# Tuning a helical minibinder against a cystatin-B-like protein

The target, a cystatin-B-like protein from Pelobates: MSVNRQDSRVFGSLHMAQIYPIDLTRHPSPFHGGWNPLQPSNDEIQRMCNAVRNEVQIYERRIFQVFRAVQYRTQVLSWTTHFIKVYVGGNEFVHVKVHKDIEKNVHLICYVSGKTGSAPIMYF

The starting binder, 68 residues long: SIKEFKEEAKRLIEQLKKKPRSPEVQQAISYLSDLLVLLNKLDDDEDPGYYRRGFEKVKKRIEELINQ

Predicted starting complex, target first:
Amino acid sequence: MSVNRQDSRVFGSLHMAQIYPIDLTRHPSPFHGGWNPLQPSNDEIQRMCNAVRNEVQIYERRIFQVFRAVQYRTQVLSWTTHFIKVYVGGNEFVHVKVHKDIEKNVHLICYVSGKTGSAPIMYF
Amino acid sequence: SIKEFKEEAKRLIEQLKKKPRSPEVQQAISYLSDLLVLLNKLDDDEDPGYYRRGFEKVKKRIEELINQ
Repeated sequence: MSVNRQDSRVFGSLHMAQIYPIDLTRHPSPFHGGWNPLQPSNDEIQRMCNAVRNEVQIYERRIFQVFRAVQYRTQVLSWTTHFIKVYVGGNEFVHVKVHKDIEKNVHLICYVSGKTGSAPIMYF
Repeated sequence: SIKEFKEEAKRLIEQLKKKPRSPEVQQAISYLSDLLVLLNKLDDDEDPGYYRRGFEKVKKRIEELINQ
């Protein structure tokens, strides 16, 4: 089966007809609440990434030697969603979309792989 | 029930897909898609109230987008 797109970048979400990242800095919407400024990673963000690392590795069919969160953005509406830029070695980054529920359990919503260090964190 | 909530979200997504594409319509579809992912992580007997309350905050706007 041929894949015309690298749709492995989005897991767990129902697909729109196209996977199309939205630059919320250029297309703000009151419906989605705040698209908060880029922030450097910290220990709490790294713990969130660690909680979803195995699931990302399963979907990627890879074992990452490095899985270091470097930056993140949040979107706050009904709940807070974290969009985290994760260094995975070499010149490769993965952006993960995660939710921490009221019981503090961390859930992977989806992720996008094959990013460079210069790729901005976009809404997906 | 969680099942009924999931079906409601799926119906709204299908209705939004019939609308002309716009950033806000795309954002609403993404929100509902994320909601479905989160609901799928719940056990069938869990209370989805946390997610229901969040959805209620945006439900009116979603319906407005569908009815435009």

The binder's second and third helices lay across target strands bearing K97, H99, H107 and I109, and against loops bearing F31 and W79. All structures and binding changes here are computed predictions, and none was observed in an experiment. Mutations always belong to the binder and the partners they touch to the target. Each step was made on the working design, the best one up to that point.

## 1. D34->N and L36->R

In helix 2, D34 formed a salt bridge with target K97 and rested against I109, while L36 had no steady partner. Predicted binding went down sharply, and the pair was dropped.

The binder shifted, N34 hydrogen-bonded to K97, and R36 found no lasting contact. A neutral amide lacks aspartate's charge attraction to lysine, which may explain the loss, though R36 could have contributed.

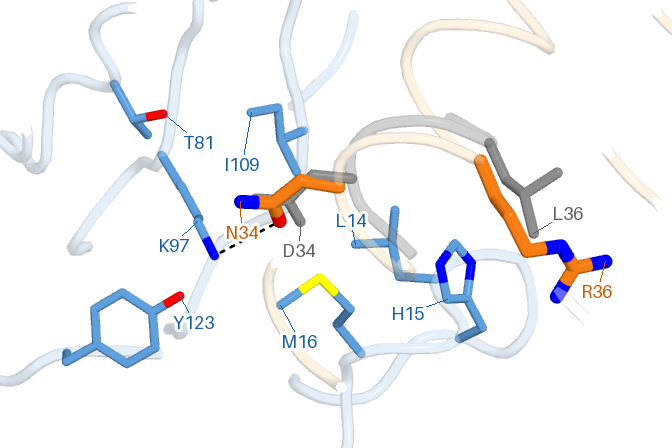
D34->N and L36->R near target K97 and I109, with old side chains gray, new ones orange and target residues blue. Throughout, dashed lines are the polar contacts of just the one model drawn; the text counts only contacts that most of the models share.

## 2. K17->E and A28->S

K17 in helix 1 grazed target H15, and A28 in helix 2 sat against F31. The binder carrying both mutations outperformed the working design in predicted binding and replaced it.

E17 had no steady partner and S28 only brushed P30 and F31, while binder Q27 picked up P30 and lost a hydrogen bond to S29. These contacts do not explain the gain.

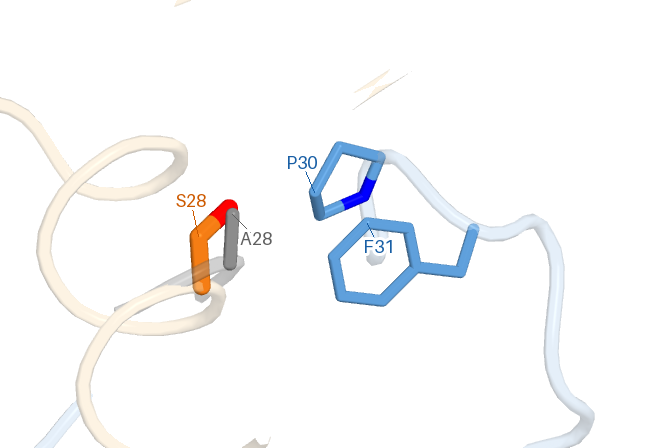
A28->S beside target P30 and F31.

## 3. L35->V

L35 in helix 2 made only glancing contact with target W79. In the model, valine appeared to enhance binding, and it was carried forward.

V35 packed against W79, and binder S30 gained hydrogen bonds to K97 and the F124 backbone. The shorter, branched side chain probably let the helix settle better against the tryptophan.

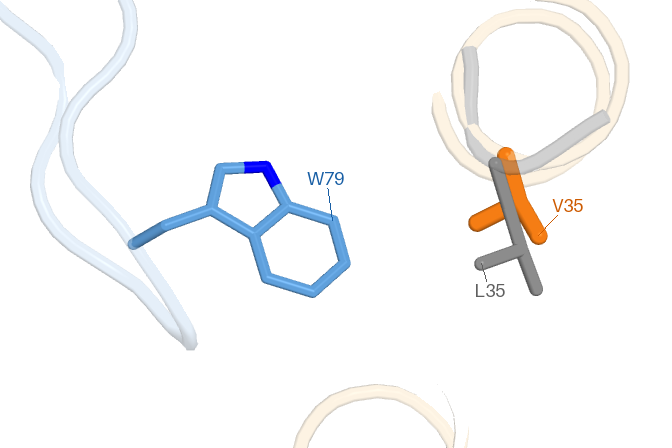
L35->V beside target W79.

## 4. D34->N and V37->A

D34 held its salt bridge to target K97, and V37, a turn along, covered G12, S13 and I109. This variant was predicted to bind far less strongly than the working design and was set aside.

N34 offered K97 an uncharged hydrogen bond, and A37 scarcely reached S13 and I109. Lost charge pairing and thinner nonpolar packing could both have mattered.

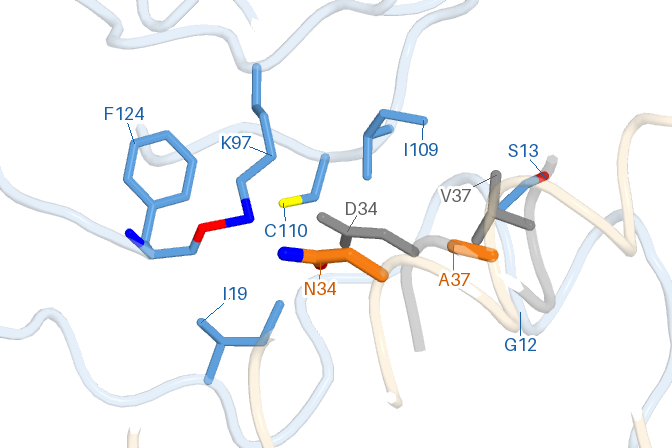
D34->N and V37->A near target G12, S13, K97 and I109.

## 5. D34->F and K41->A

Besides the D34 bridge to target K97, helix 2 had another, from K41 to E55. K41 also lay against H107 and hydrogen-bonded to the L108 backbone. Relative to the working design, these mutations greatly weakened the predicted association and were discarded.

No reliable bound arrangement emerged. Neither replacement can form a salt bridge, a plausible cause.

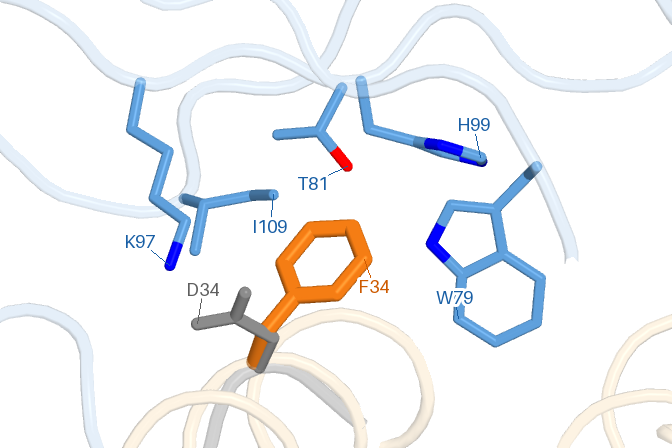
D34->F laid onto the working design's pose, near target K97, H99 and I109.

## 6. Q26->W

Q26 in helix 2 rested on target I22. Tryptophan was a loss for predicted binding, so glutamine stayed.

W26 leaned on Y20 instead, and binder I13 lost touch with H15. A large ring may suit this loop less well than a slender, flexible side chain.

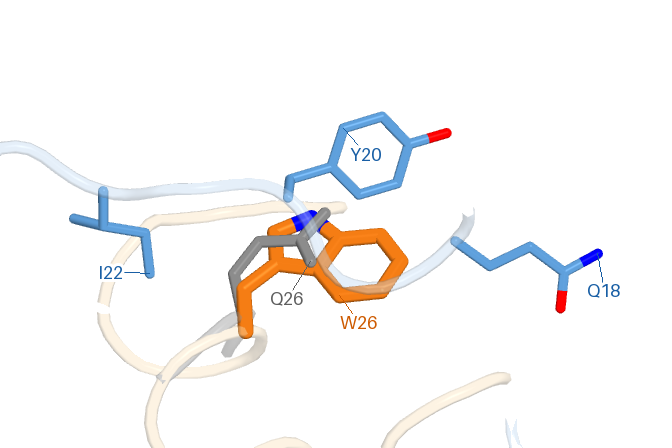
Q26->W near target Y20 and I22.

## 7. D34->W and G54->L

D34 paired with target K97, while G54 in helix 3 hydrogen-bonded through its backbone to S78. Computed binding fell steeply, and neither mutation was kept.

The model could not place this binder with confidence. Tryptophan removes the charge facing K97, and leucine may crowd a close approach that glycine allowed.

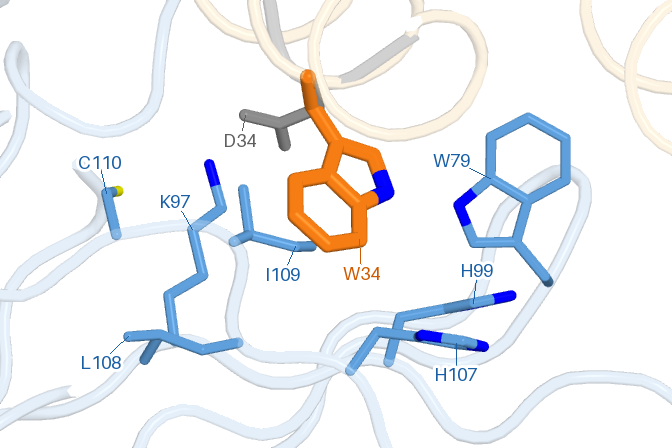
D34->W laid onto the working design's pose, near target W79, K97 and H99.

## 8. Q27->S and Y51->N

Q27 in helix 2 nestled among target I22, L24, H32 and Y123, hydrogen-bonding to H32 and the H27 backbone. Y51 in helix 3 lay against W79 and H99 and hydrogen-bonded to the latter. The double mutant badly underperformed the working design in predicted binding and was dropped.

S27 retained only H32 and Y123, and N51 only W79. Both replacements seem too short to reach the full set of partners.

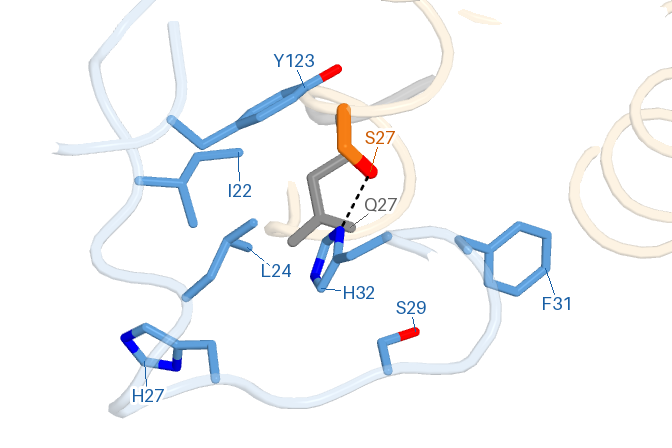
Q27->S among target I22, L24, H27, H32 and Y123.

## 9. E17->S and D34->N

In the working design, E17 now hydrogen-bonded to target H15, and D34 bridged to K97. The modeled pair appeared to impair binding severely and went no further.

The binder moved, S17 had no steady partner, and N34 left K97 for hydrogen bonds with T81 and H99. Asparagine here had now fared badly with three different companions, pointing to the missing charge as the shared problem.

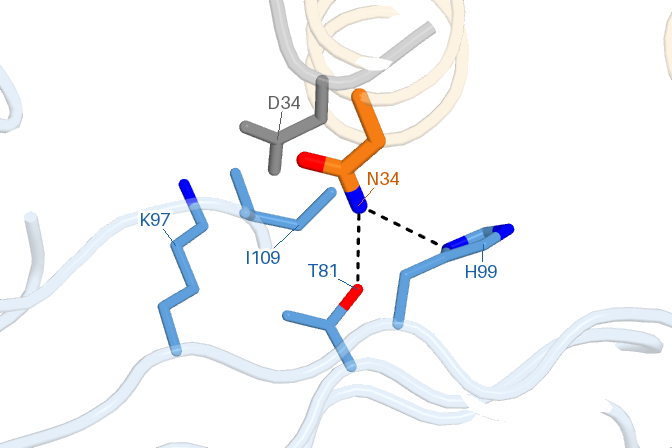
D34->N near target T81, K97 and H99.

## 10. Y51->L and V58->M

In helix 3, Y51 engaged target W79 and H99, and V58 touched F31 and L77. This variant was expected to bind much less strongly than the working design, which stayed in place.

The pose changed, with L51 keeping only W79 and M58 moving to H32. Like asparagine earlier, leucine lost H99, suggesting that tyrosine's reach and hydroxyl matter.

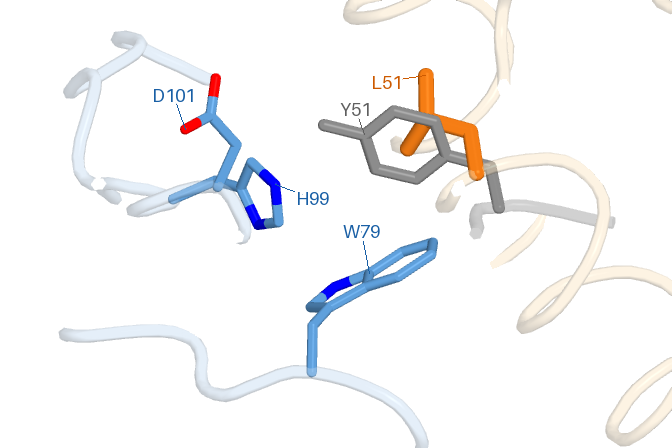
Y51->L near target W79, H99 and D101.

## 11. F55->M

F55 in helix 3 just skimmed target S78. Methionine did not appreciably alter the predicted association, and it was not adopted.

M55 had no steady target contact. With so little interface to lose, one large nonpolar side chain apparently served as well as another.

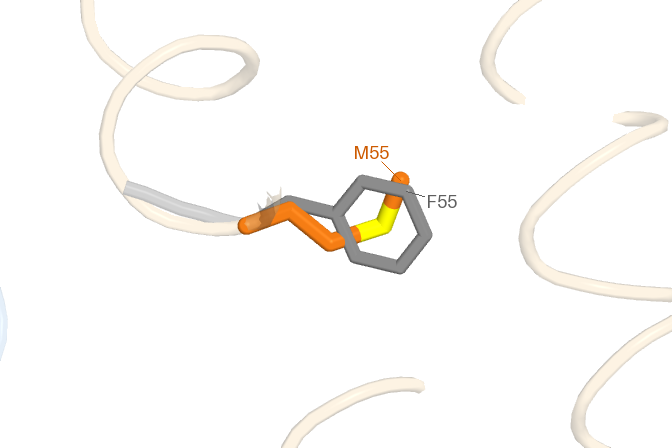
F55->M, with no target residue close enough to draw.

## 12. R21->K and I62->F

R21, in the loop before helix 2, lay against target Y20, and I62 in helix 3 against F31. The pair was about neutral for predicted binding, leaving the working design unchanged.

K21 and F62 kept those same partners. Preserving the positive charge at one position and nonpolar character at the other was probably enough.

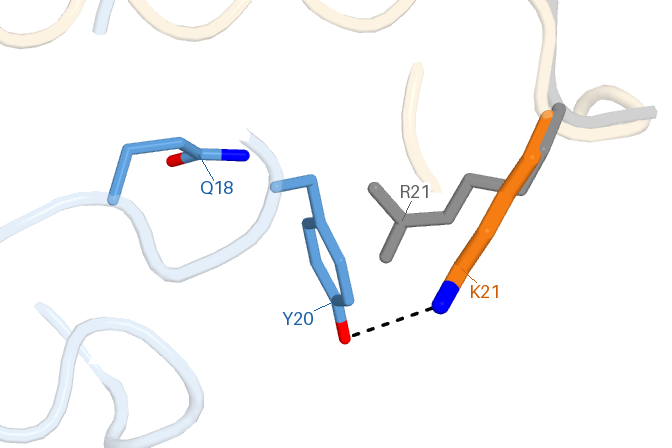
R21->K near target Q18 and Y20.

## 13. Q26->Y and K41->Q

Q26 touched target I22, while K41 engaged E55, H107 and the L108 backbone. Predicted binding dropped a long way, and the pair was rejected.

Y26 went to Y20, as tryptophan had. Q41 kept the backbone bond and hydrogen-bonded to H107, but the E55 salt bridge was gone. That charge may account for the larger loss than with Q26->W alone, although the rings also differed.

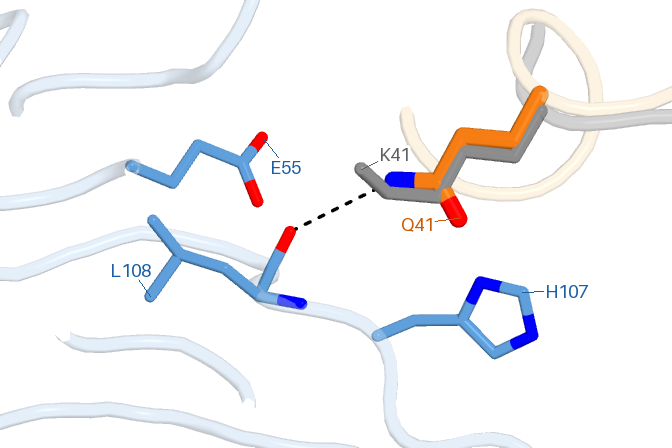
K41->Q beside target E55, H107 and L108.

## 14. Q26->F and I62->Y

Q26 rested on target I22, and I62 on F31. With both replaced, the binder fell short of the working design in predicted binding and was not kept.

F26 touched Y20 and I22, while Y62 left F31 to hydrogen-bond with H32. Binder V58 lost F31 too. Uncovering that ring may have hurt, as may another aromatic at position 26.

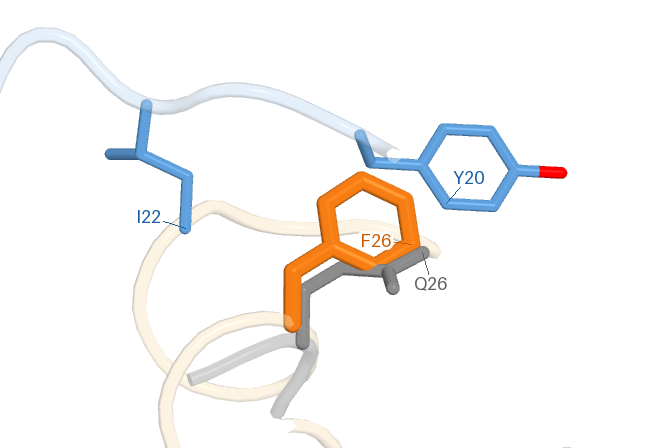
Q26->F beside target Y20 and I22.

## 15. V35->T and F55->A

V35 packed against target W79, and F55 lightly touched S78. In the model, these mutations appeared to impair binding heavily, and both were abandoned.

T35 hardly met W79, and A55 had no steady partner. Threonine resembles valine in shape but offers the tryptophan a less greasy surface. Alanine might also have left a cavity within the binder, which methionine would have largely filled.

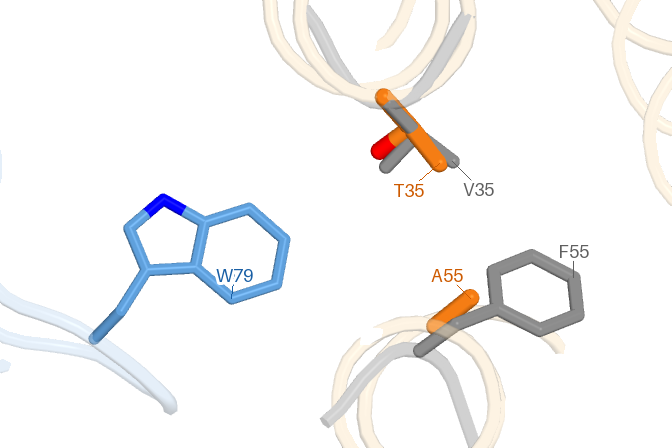
V35->T and F55->A, with target W79.

## 16. I13->V and S30->Y

I13 in helix 1 touched target H15. S30 in helix 2 lay against Y123 and hydrogen-bonded to K97 and the F124 backbone. The variant was predicted to bind more strongly and became the working design.

The binder shifted, bringing V13 onto F11. Y30 spread across M16, Y20, I22, Y123 and F124 and hydrogen-bonded to the Y20 backbone. Filling this largely nonpolar patch may have helped, but neither mutation was tried alone.

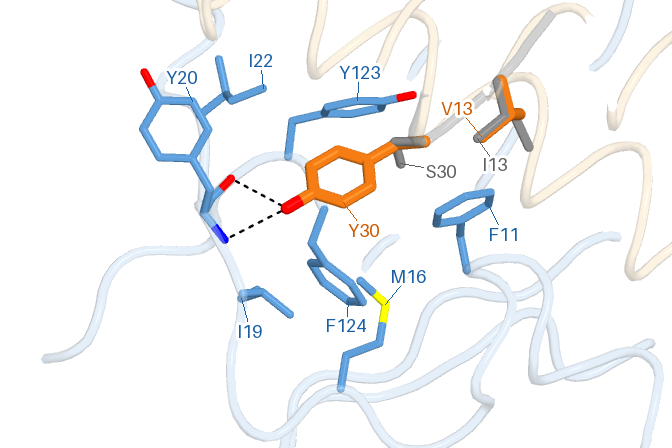
S30->Y and I13->V among target F11, M16, Y20, I22, Y123 and F124.

## 17. Q26->F and L38->H

Q26 now touched both Y20 and I22 on the target, and L38 in helix 2 lay against H99. These mutations weakened the predicted association drastically and were discarded.

The complex had no dependable pose. Aromatics at position 26 had already accompanied losses, and a more polar histidine may fit poorly where leucine met H99.

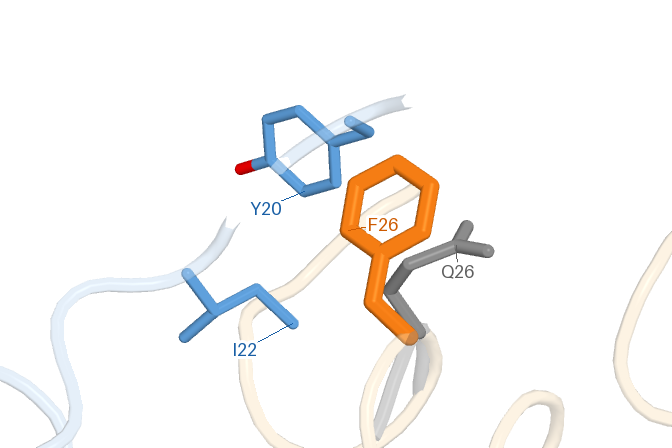
Q26->F laid onto the working design's pose, near target Y20 and I22.

## 18. E24->L

E24, near the start of helix 2, rested on target P30. Leucine was a loss for computed binding, so glutamate remained.

L24 moved onto target F31, while binder Y31 lost that ring and binder Q27 lost P30. The new hydrophobic contact may have come at its neighbors' expense.

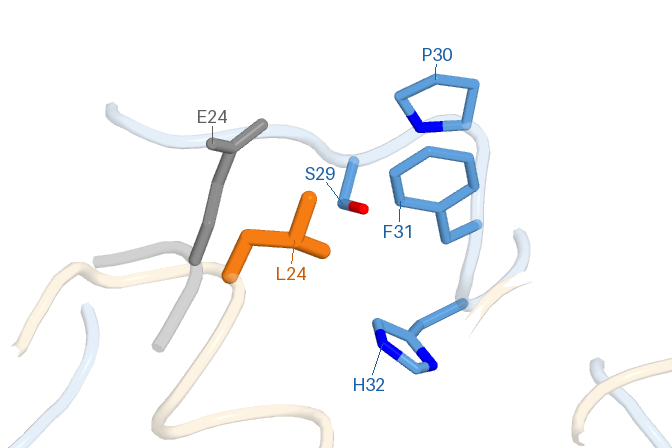
E24->L near target P30 and F31.

## 19. V13->S and Y30->V

V13 touched target F11, and Y30 covered the patch around Y20 and Y123. Predicted binding stayed roughly level, and the working design was retained.

S13 had no steady partner and V30 kept only Y123, though binder L36 gained target L14. The contacts do not explain so little change, and they caution against crediting step 16 to tyrosine's broad packing.

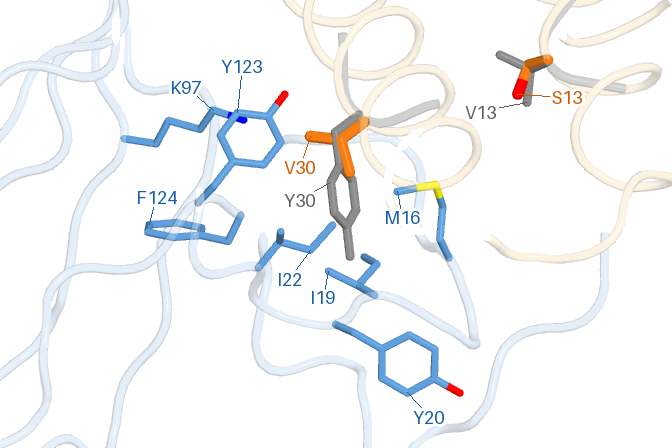
Y30->V and V13->S, with target Y20, I22, Y123 and F124 among the residues drawn.

## The final design

The best design came from step 16 and carried I13->V, K17->E, A28->S, S30->Y and L35->V. It was predicted to bind far better than the starting binder, with a confidently modeled interface.

Its sequence: SIKEFKEEAKRLVEQLEKKPRSPEVQQSIYYLSDVLVLLNKLDDDEDPGYYRRGFEKVKKRIEELINQ

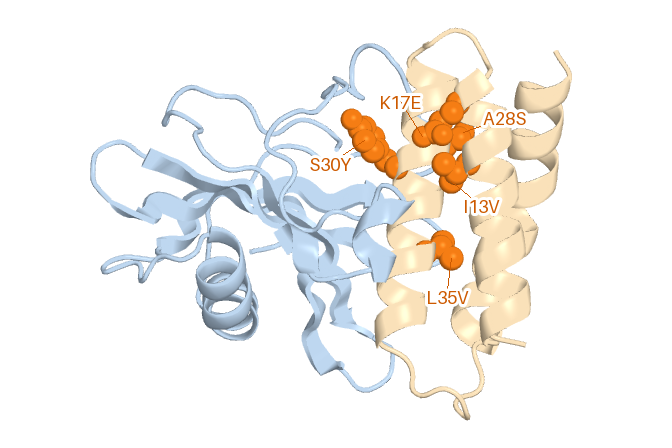
The final complex, with the target pale blue, the binder pale orange and side chains that differ from the start as orange spheres.

## What this target wants

The predictions favor an acid at binder position 34 facing target K97, and a lysine at 41 facing E55. Every variant that removed either charge lost heavily, though each carried a second mutation.

Around target W79 and H99, they favor a compact nonpolar valine at 35, the only gain traced to a single mutation, along with tyrosine at 51 and probably leucine at 38. Along the target's loop from I22 to H32, they favor a long polar glutamine at 27, with binder Y31, V58 and a nonpolar residue at 62 covering target F31. Positions 13, 21 and 30 look more forgiving, as does 55 if it stays large and nonpolar.

They argue against aromatics at 26, leucine at 24, and neutral replacements for the salt bridges. More tentatively, they disfavor shrinking V37 or adding bulk at G54.